Student: The target is a DUF6314 domain-containing protein from Alphaproteobacteria.

Target sequence: MRLAEFEGRWRIDREIDDHLTGQKGRFEGAALFAPVADGLLYSENGVLSLGGQEMRAERRYLWRESGQGAQLLFADGRPFHFVDLTIPQPEASHDCPPDWYEVAYDFTAWPNWHATWHVTGPRKDYTMVSAFSRAGPLPK

Starting antibody Fv: VH: QVQLVQSGAEVKKPGASVKVSCKAFGYTFTIHYIHWVRQAPGQGLEWVGWIFPGFGVTRYAQKFQGRVTMTRDTSISTAYMELSRLRSDDTAVYYCARQASVFSRELDSWGQGTMVTVSS VL: DIQMTQSPSSVSASVGDRVTIACQASQYVSDNLNWYQQRPGKAPQLLIYKASNLQSGVPSRFSGSGSGTDFTLTINSLQPEDFATYYCQQKYNYPWTFGGGTKLEIK

Predicted structure:
């Protein structure tokens, strides 16, 4: 699959299971992959419900075109992880000391896809699933 | 239709190992925990642990730590539980079960069970 | 570990009866309690989640109540197919633990 196929608006439903605290979280929102010079700028915005409290949350990443996939970068340009878009279910990791991040993508039901995360550290142990679907049907 | 299909019954000697398989159908295997729960003959249910197939990340009940290994093969949507250094009190039916979602902590679909008998 | 105590351990009842099964947690678990039914020779099946919510496909004669440490499963108008063992299970903290079971026998 190709990075350009991600362009546009997406609906996000994210679920969080915190194994350390026993708390559960949910995020409902939207994402946009907008064209930039060397890839797509990913932005998400929505409502995070965690531990019974709600808050607005947002995140931004650059998905830079890179060979057979995309190099994800944080907003400040630091490397995040690489996604091999030639693989239907690519995996990656990110060392963010003292924490360790693992991600697995699943594109096998495109245009519906999901990213799963497992994050571990001295004070972290949680699993997170982000499900993406196209925002709304096309007009008839 | 969600379905979990387990491997057949096993008879083992004390000190051996057993590996039970659990093949998943009808849902996205990589985003649902698979739990293993056992039941000794005439006894109640005992939680062994879980695997999250998306990463192969596991958690085990303390009493099984060091003897149990849970793995998976995402290409065939199959989870495995291996129990080593078997004892007679490991004789039980071993179930795999799917957690409803990351958020919803209930076991909403169960395999048919695998009888493991440990005898001399 | 959170211990789950079920009572009674067994009960005999007639078709049409109301049966109540109790489950007590050794610690506060909020509504983090599931109920499972296990028919002889079969795998357990989810009946009730989060103390009081019926799983899809479960007959309305089943109901659950309680919060904190004390929980109840009620079967109204008992049917022959309800012959089974019933387990409560807490999902508040690891390890997940089950009650000892309540065997329901139909007279």
């Amino acid at each position: 699959m190709r990075l350009a196929e991600f362009e546009g608006r997406w609906r996000i439903d994210r679920e969080i299971d915190d194994h350390l605290t026993g708390q559960k979280g949910r995020f409902e929102g939207a994402a946009l992959f907008a064209p930039v010079a060397d890839g797509l700028l990913y932005s998400e915005n929505g409502v995070l419900s965690l531990g019974g409290q709600e808050m607005r949350a947002e995140r931004r990443y650059l998905w830079r075109e890179s060979g057979q996939g995309a190099q994800l970068l944080f907003a400040d340009g630091r490397p995040f992880h690489f996604v091999d878009l030639t693989i239907p279910q690519p995996e990656a990791s990110h060392d963010c000391p003292p924490d360790w991040y693992e991600v697995a993508y699943d594109f096998t039901a495109w245009p519906n896809w999901h990213a799963t995360w497992h994050v571990t550290g001295p004070r972290k142990d949680y699993t997170m699933v982000s499900a993406f679907s196209r925002a709304g049907p096309l007009p008839k | 239709q969600v379905q979990l299909v387990q491997s057949g019954a096993e008879v083992k000697k004390p000190g051996a190992s057993v590996k039970v398989s659990c093949k998943a159908f009808g849902y996205t295997f990589t985003i649902h925990y698979i739990h293993w729960v056992r039941q000794a003959p005439g006894q109640g249910l005992e939680w062994v642990g879980w695997i999250f197939p998306g990463f192969g990340v596991t958690r085990y009940a303390q009493k099984f730590q060091g003897r149990v290994t849970m793995t998976r093969d995402t290409s065939i949507s199959t989870a495995y539980m291996e129990l080593s250094r078997l004892r007679s009190d490991d004789t039980a039916v071993y179930y795999c079960a799917r957690q409803a979602s990351v958020f919803s902590r209930e076991l909403d679909s169960w395999g048919q069970g695998t009888m493991v008998t440990v005898s001399s | 570990d959170i211990q789950m105590t079920q009572s009674p351990s067994s009960v005999s009842a007639s078709v049409g009866d109301r049966v109540t099964i109790a489950c007590q947690a050794s610690q506060y678990v909020s509504d983090n309690l599931n109920w499972y039914q296990q028919r002889p020779g079969k795998a357990p099946q989810l009946l009730i989640y989060k103390a009081s919510n019926l799983q899809s496909g479960v007959p309305s004669r089943f109901s659950g109540s309680g919060s904190g440490t004390d929980f109840t499963l009620t079967i109204n108008s008992l049917q022959p197919e309800d012959f089974a063992t019933y387990y409560c299970q807490q999902k508040y903290n690891y390890p997940w633990t089950f009650g000892g079971g309540t065997k329901l026998e139909i007279k």

Tutor: All the structures and binding effects we discuss are predicted by computation, and none is measured in a laboratory.

Student: Numbering sequentially along each chain, the first step is VH p.Phe103Ser, in CDR-H3. What happens?

Tutor: The modelled interface improves. VH Phe103 lies against target Glu15, Lys24 and Gly25, with a backbone hydrogen bond to Glu15. Serine gives up the packing on Lys24 and Gly25 but keeps the Glu15 contacts and adds a side-chain hydrogen bond there. A small hydroxyl donor probably suits that carboxylate better than a nonpolar ring does. This variant becomes the reference, the design we build on and compare against.

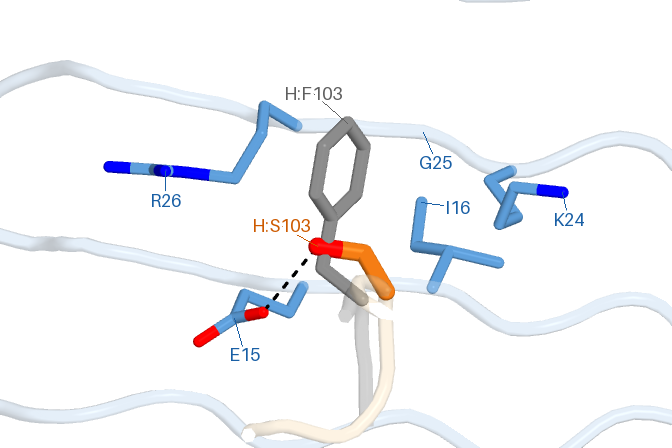
VH p.Phe103Ser is shown with the old side chain in gray, the new one in orange, and target residues including Glu15, Lys24 and Gly25 in blue. Each close-up shows one of several predicted models, with close polar atoms joined by dashes; only those that persist from model to model count as bonds in the text.

Student: What about VH p.Val57His, in CDR-H2?

Tutor: Predicted affinity increases. VH Val57 rests against target His118. Histidine preserves that contact and also hydrogen-bonds to target Thr127, which valine's hydrocarbon side chain cannot do. Nearby, VH Phe52 gains contact with target Val129. The likely advantage is a ring that can both pack and form a polar bond. VH His57 joins Ser103 in the reference.

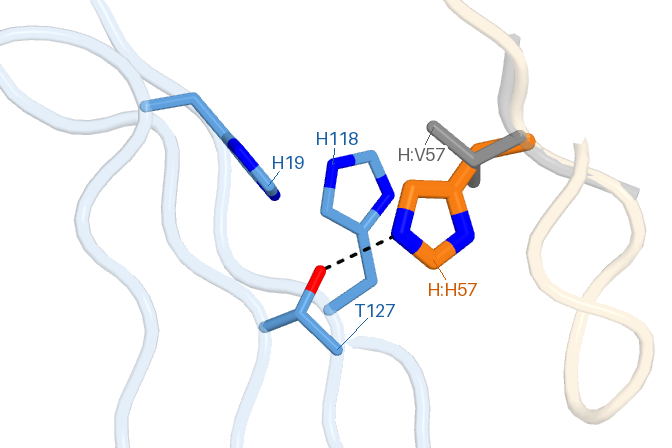
VH p.Val57His appears with target His19, His118 and Thr127.

Student: How does VH p.Ser103Glu fare?

Tutor: It is predicted to be strongly deleterious. In the reference, VH Ser103 hydrogen-bonds to target Glu15 and touches both it and Lys24. The variant has no reliably modelled binding position, so its contacts are unknown, but repulsion between the new carboxylate and target Glu15 is a plausible cause. Serine stays.

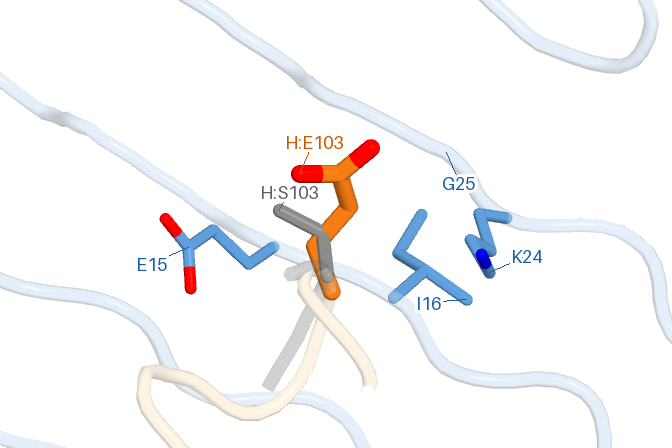
VH p.Ser103Glu is drawn beside target Glu15, Ile16, Lys24 and Gly25.

Student: What does VH p.Phe55Trp do in CDR-H2?

Tutor: The modelled interface deteriorates. VH Phe55 covers a strand surface formed by target Glu102, Val103, Ala104, Thr116, Trp117 and His118. With tryptophan the antibody sits differently, and the new ring hydrogen-bonds to target Glu15 while lying against Glu15, Thr127, Met128 and Val129. The larger indole may fit poorly on the original patch. The reference keeps phenylalanine.

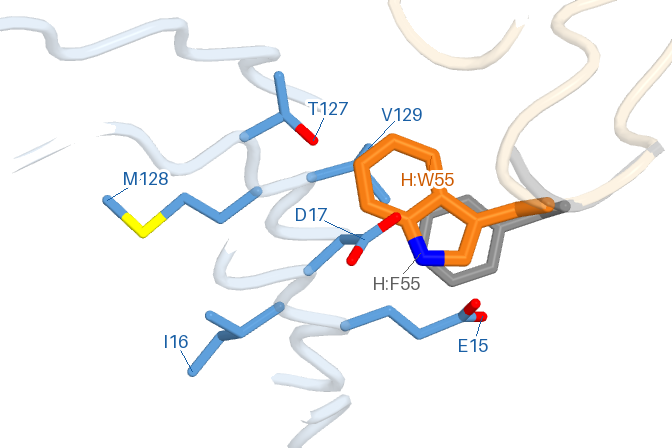
VH p.Phe55Trp is shown near target Glu15, Thr127, Met128 and Val129, with the reference binder overlaid on the variant's pose.

Student: And VH p.Val102Asn, in CDR-H3?

Tutor: Predicted affinity decreases sharply. VH Val102 nestles against target Glu15, Ile16, Asp17 and Val129, whereas the asparagine variant cannot be placed with confidence. Asparagine is similar in size but polar, which suggests that this spot needs nonpolar packing despite the acidic residues around it. The mutation is dropped.

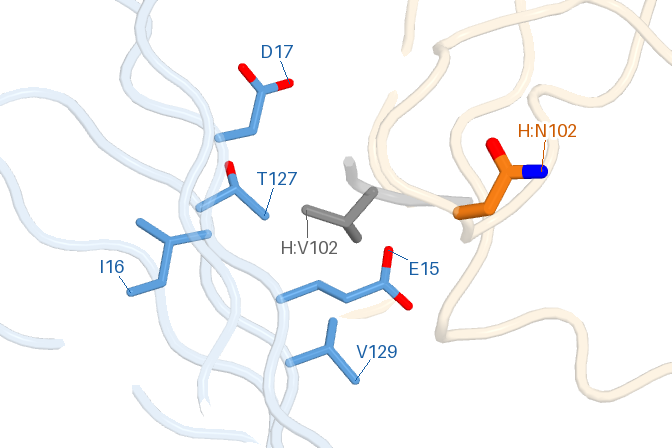
VH p.Val102Asn is overlaid on the reference pose beside target Glu15, Ile16, Asp17 and Val129.

Student: What is the effect of VH p.Val102Tyr?

Tutor: This is predicted to be highly deleterious too, and again no dependable complex emerges. Tyrosine offers plenty of surface for packing, but it is probably too bulky for the space valine fills by target Ile16 and Val129. Together, the two substitutions point to a need for something both compact and nonpolar, so VH Val102 remains.

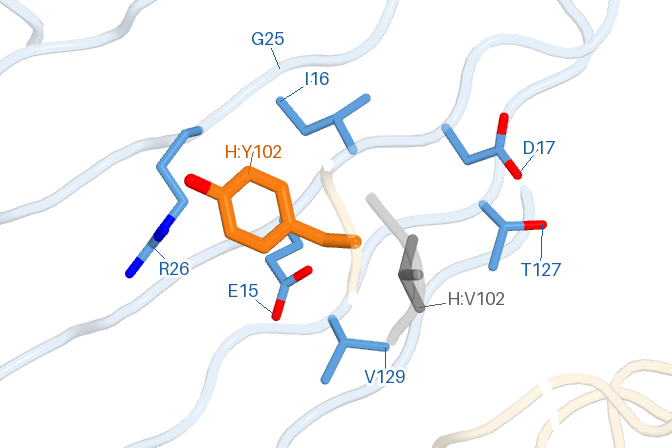
VH p.Val102Tyr is superimposed on the reference pose among target residues including Glu15, Ile16, Asp17 and Val129.

Student: The next step is VH p.Gly54Leu + VL p.Tyr92Asn. How does it compare?

Tutor: The modelled interface improves. In CDR-H2, VH Gly54 only grazes target Glu91 and Ala104, while leucine settles against target Ala104 and Thr116. VL position 92, in CDR-L3, has no persistent target contact with either side chain.

Elsewhere, VH Tyr33 gains packing against target Asp17, VH Val102 reaches target Thr127, and VH Arg59 hydrogen-bonds to the backbone of target His19. In exchange, VH Thr30 loses its hydrogen bonds to target Asp106 and His114, and VH Phe52 leaves target Val129. Leucine plausibly extends the nonpolar contact beside VH Phe55, but neither mutation is tested alone, so the credit belongs to the pair. Both enter the reference.

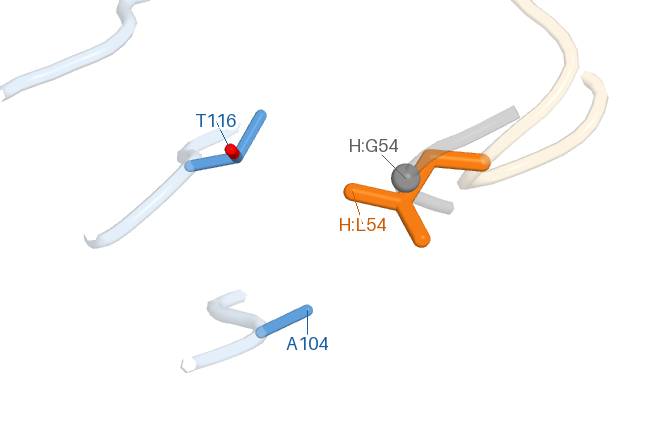
VH p.Gly54Leu is shown with target Ala104 and Thr116.

Student: What comes of VH p.His57Ile + VH p.Arg105Tyr?

Tutor: Predicted affinity decreases greatly. VH Ile57 still touches target His118 but lacks the hydrogen bond to Thr127. In CDR-H3, VH Arg105 forms a salt bridge with target Asp17 and a hydrogen bond to the backbone of target Gly22, and tyrosine replaces these with packing against target Lys24. The bond from VH Arg59 to target His19 also disappears. Losing polar partners probably explains the decline, though we cannot divide it between the mutations. Neither is kept.

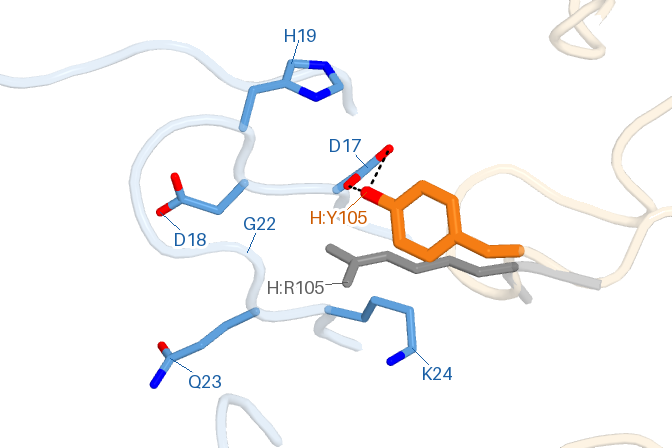
VH p.Arg105Tyr appears with target residues including Asp17, Gly22 and Lys24.

Student: How about VH p.Thr28Asn, in CDR-H1?

Tutor: It is predicted to be deleterious. VH Thr28 has no lasting contact with the target, and asparagine merely brushes target Asp106 and His114. VH Val102 loses its contact with target Val129, but the local contacts do not clearly explain the result. The reference is unchanged.

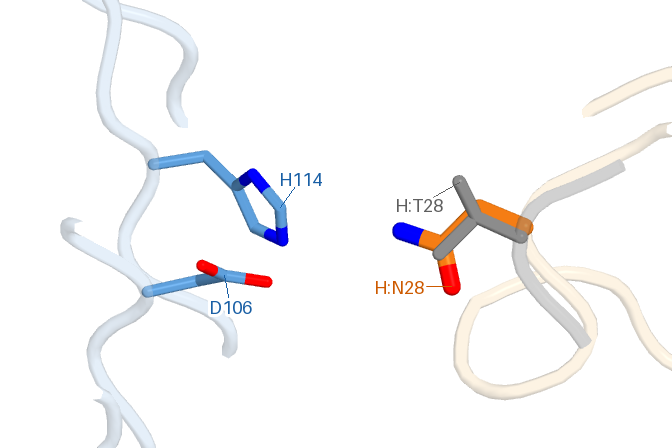
VH p.Thr28Asn is drawn with target Asp106 and His114.

Student: What happens with VH p.Phe55Tyr?

Tutor: The modelled interface deteriorates severely. Tyrosine adds only a hydroxyl to the ring that spans the patch around target Ala104, Thr116 and His118, yet the variant has no trustworthy placement. The hydroxyl may lack room or a bonding partner. Taken with the tryptophan result, this suggests a close fit around VH Phe55, which stays.

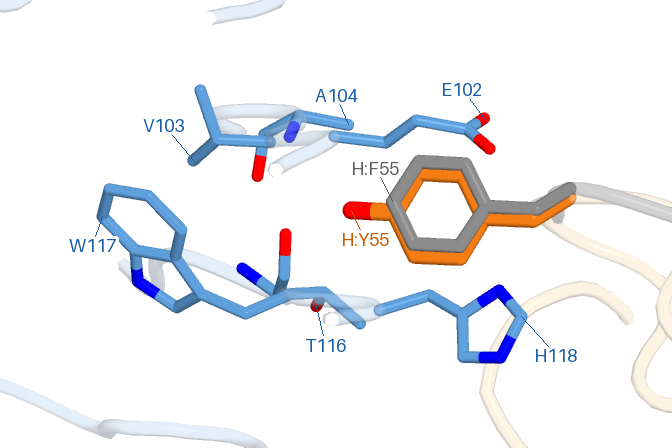
VH p.Phe55Tyr is overlaid on the reference pose by target residues including Ala104, Thr116, Trp117 and His118.

Student: And the combination VH p.Tyr33Gln + VL p.Tyr94Lys?

Tutor: There is a large decrease in predicted affinity. VH Tyr33, in CDR-H1, hydrogen-bonds to target Asp17, His19 and Thr127 and leans against Asp17 and His19. VL Tyr94, in CDR-L3, only skims target His19. The variant's arrangement is too uncertain to assign contacts. Removing the well-connected VH tyrosine seems the likelier cause, but the lysine may contribute. Both tyrosines are retained.

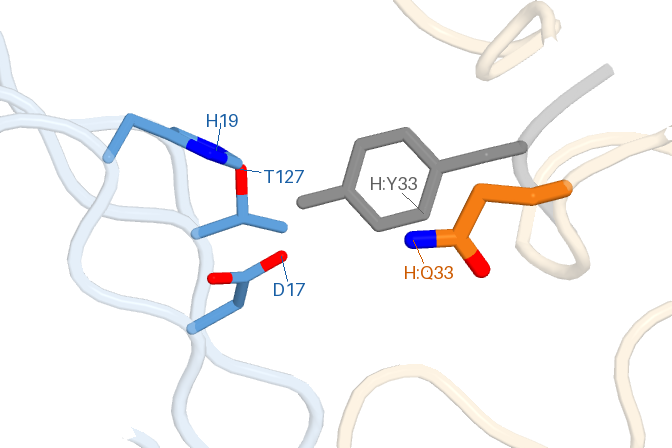
VH p.Tyr33Gln is shown beside target Asp17, His19 and Thr127.

Student: How does VH p.Phe52Leu, in CDR-H2, turn out?

Tutor: The mutation is predicted to be very deleterious. VH Phe52 lies across target Thr116 and Thr127, and with leucine no convincing bound structure is obtained. Since leucine is also hydrophobic, the ring's reach and flat face probably matter. The reference keeps VH Phe52.

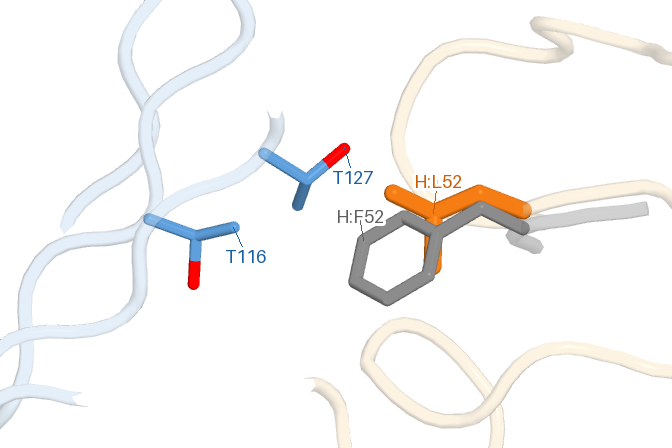
VH p.Phe52Leu appears next to target Thr116 and Thr127.

Student: What does VH p.Tyr33Arg do?

Tutor: Predicted affinity decreases steeply. Arginine might look like a partner for target Asp17, but the variant cannot be positioned reliably. A flexible, charged side chain presumably fails to reproduce tyrosine's ring packing and its hydrogen bonds to target Asp17, His19 and Thr127. The same reasoning would fit the glutamine variant. VH Tyr33 stays.

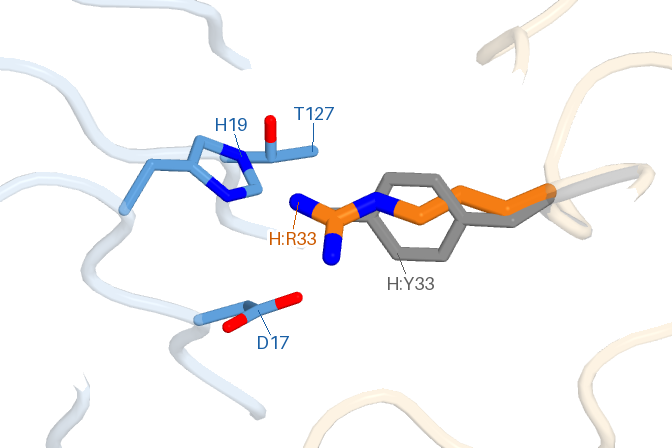
VH p.Tyr33Arg is superimposed on the reference pose with target Asp17, His19 and Thr127.

Student: What about VH p.His57Leu?

Tutor: The modelled interface deteriorates greatly. Leucine maintains contact with target His118 but loses the hydrogen bond to Thr127, and VH Arg59 again loses its bond to the backbone of target His19. Valine, isoleucine and leucine all pack here, so histidine's polar bond is the likely distinction. This also cautions against blaming the earlier paired result on the loss of VH Arg105 alone. Histidine is retained.

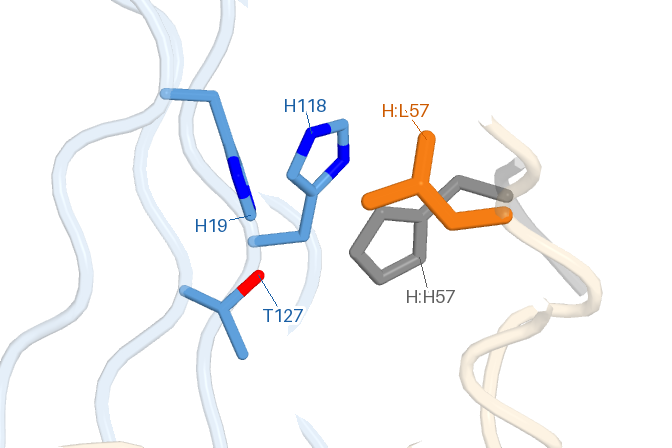
VH p.His57Leu is drawn with target His19, His118 and Thr127.

Student: Which design ranks highest overall?

Tutor: The reference carrying VH p.Gly54Leu + VH p.Val57His + VH p.Phe103Ser + VL p.Tyr92Asn. Its modelled interface improves greatly over the start and is predicted with confidence.

Its sequence is: VH: QVQLVQSGAEVKKPGASVKVSCKAFGYTFTIHYIHWVRQAPGQGLEWVGWIFPLFGHTRYAQKFQGRVTMTRDTSISTAYMELSRLRSDDTAVYYCARQASVSSRELDSWGQGTMVTVSS VL: DIQMTQSPSSVSASVGDRVTIACQASQYVSDNLNWYQQRPGKAPQLLIYKASNLQSGVPSRFSGSGSGTDFTLTINSLQPEDFATYYCQQKNNYPWTFGGGTKLEIK

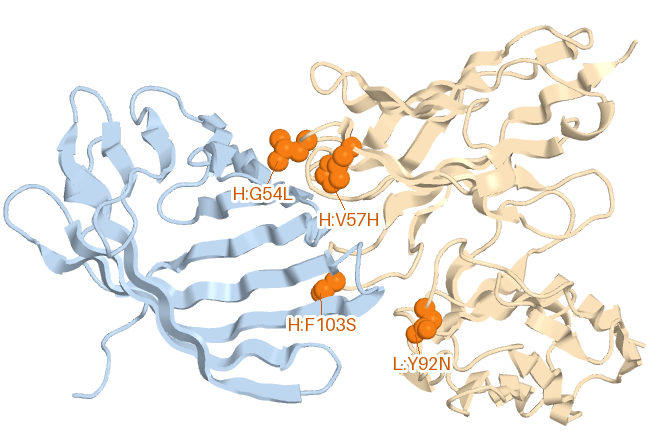
The whole final complex shows the target in pale blue and the antibody in pale orange, with side chains that differ from the start as orange spheres.

Student: So what does this target want from a binder?

Tutor: The predictions favor closely fitted VH side chains across the target's strands. In CDR-H2, that means phenylalanine at VH 52 against target Thr116 and Thr127, phenylalanine at VH 55 on the patch around target Ala104 and His118, and histidine at VH 57 to combine packing with a bond to target Thr127. Leucine at VH 54 appears to extend this surface, though its support comes from a paired step.

Around target Glu15, Asp17 and His19, they favor tyrosine at VH 33, a compact nonpolar valine at VH 102 and a small hydrogen-bond donor such as serine at VH 103. VH Ser101 also bonds to target Glu15, and VH Arg105 pairs with target Asp17, although neither contribution is isolated. The light chain plays a smaller part, with VL Asn32 bonding to target Lys24 and VL Lys50 bringing a like charge close to that same residue.

The predictions argue against an acid at VH 103, a polar or bulky residue at VH 102, an enlarged ring at VH 55, a purely aliphatic side chain at VH 57, and removing the aromatic rings at VH 33 and 52.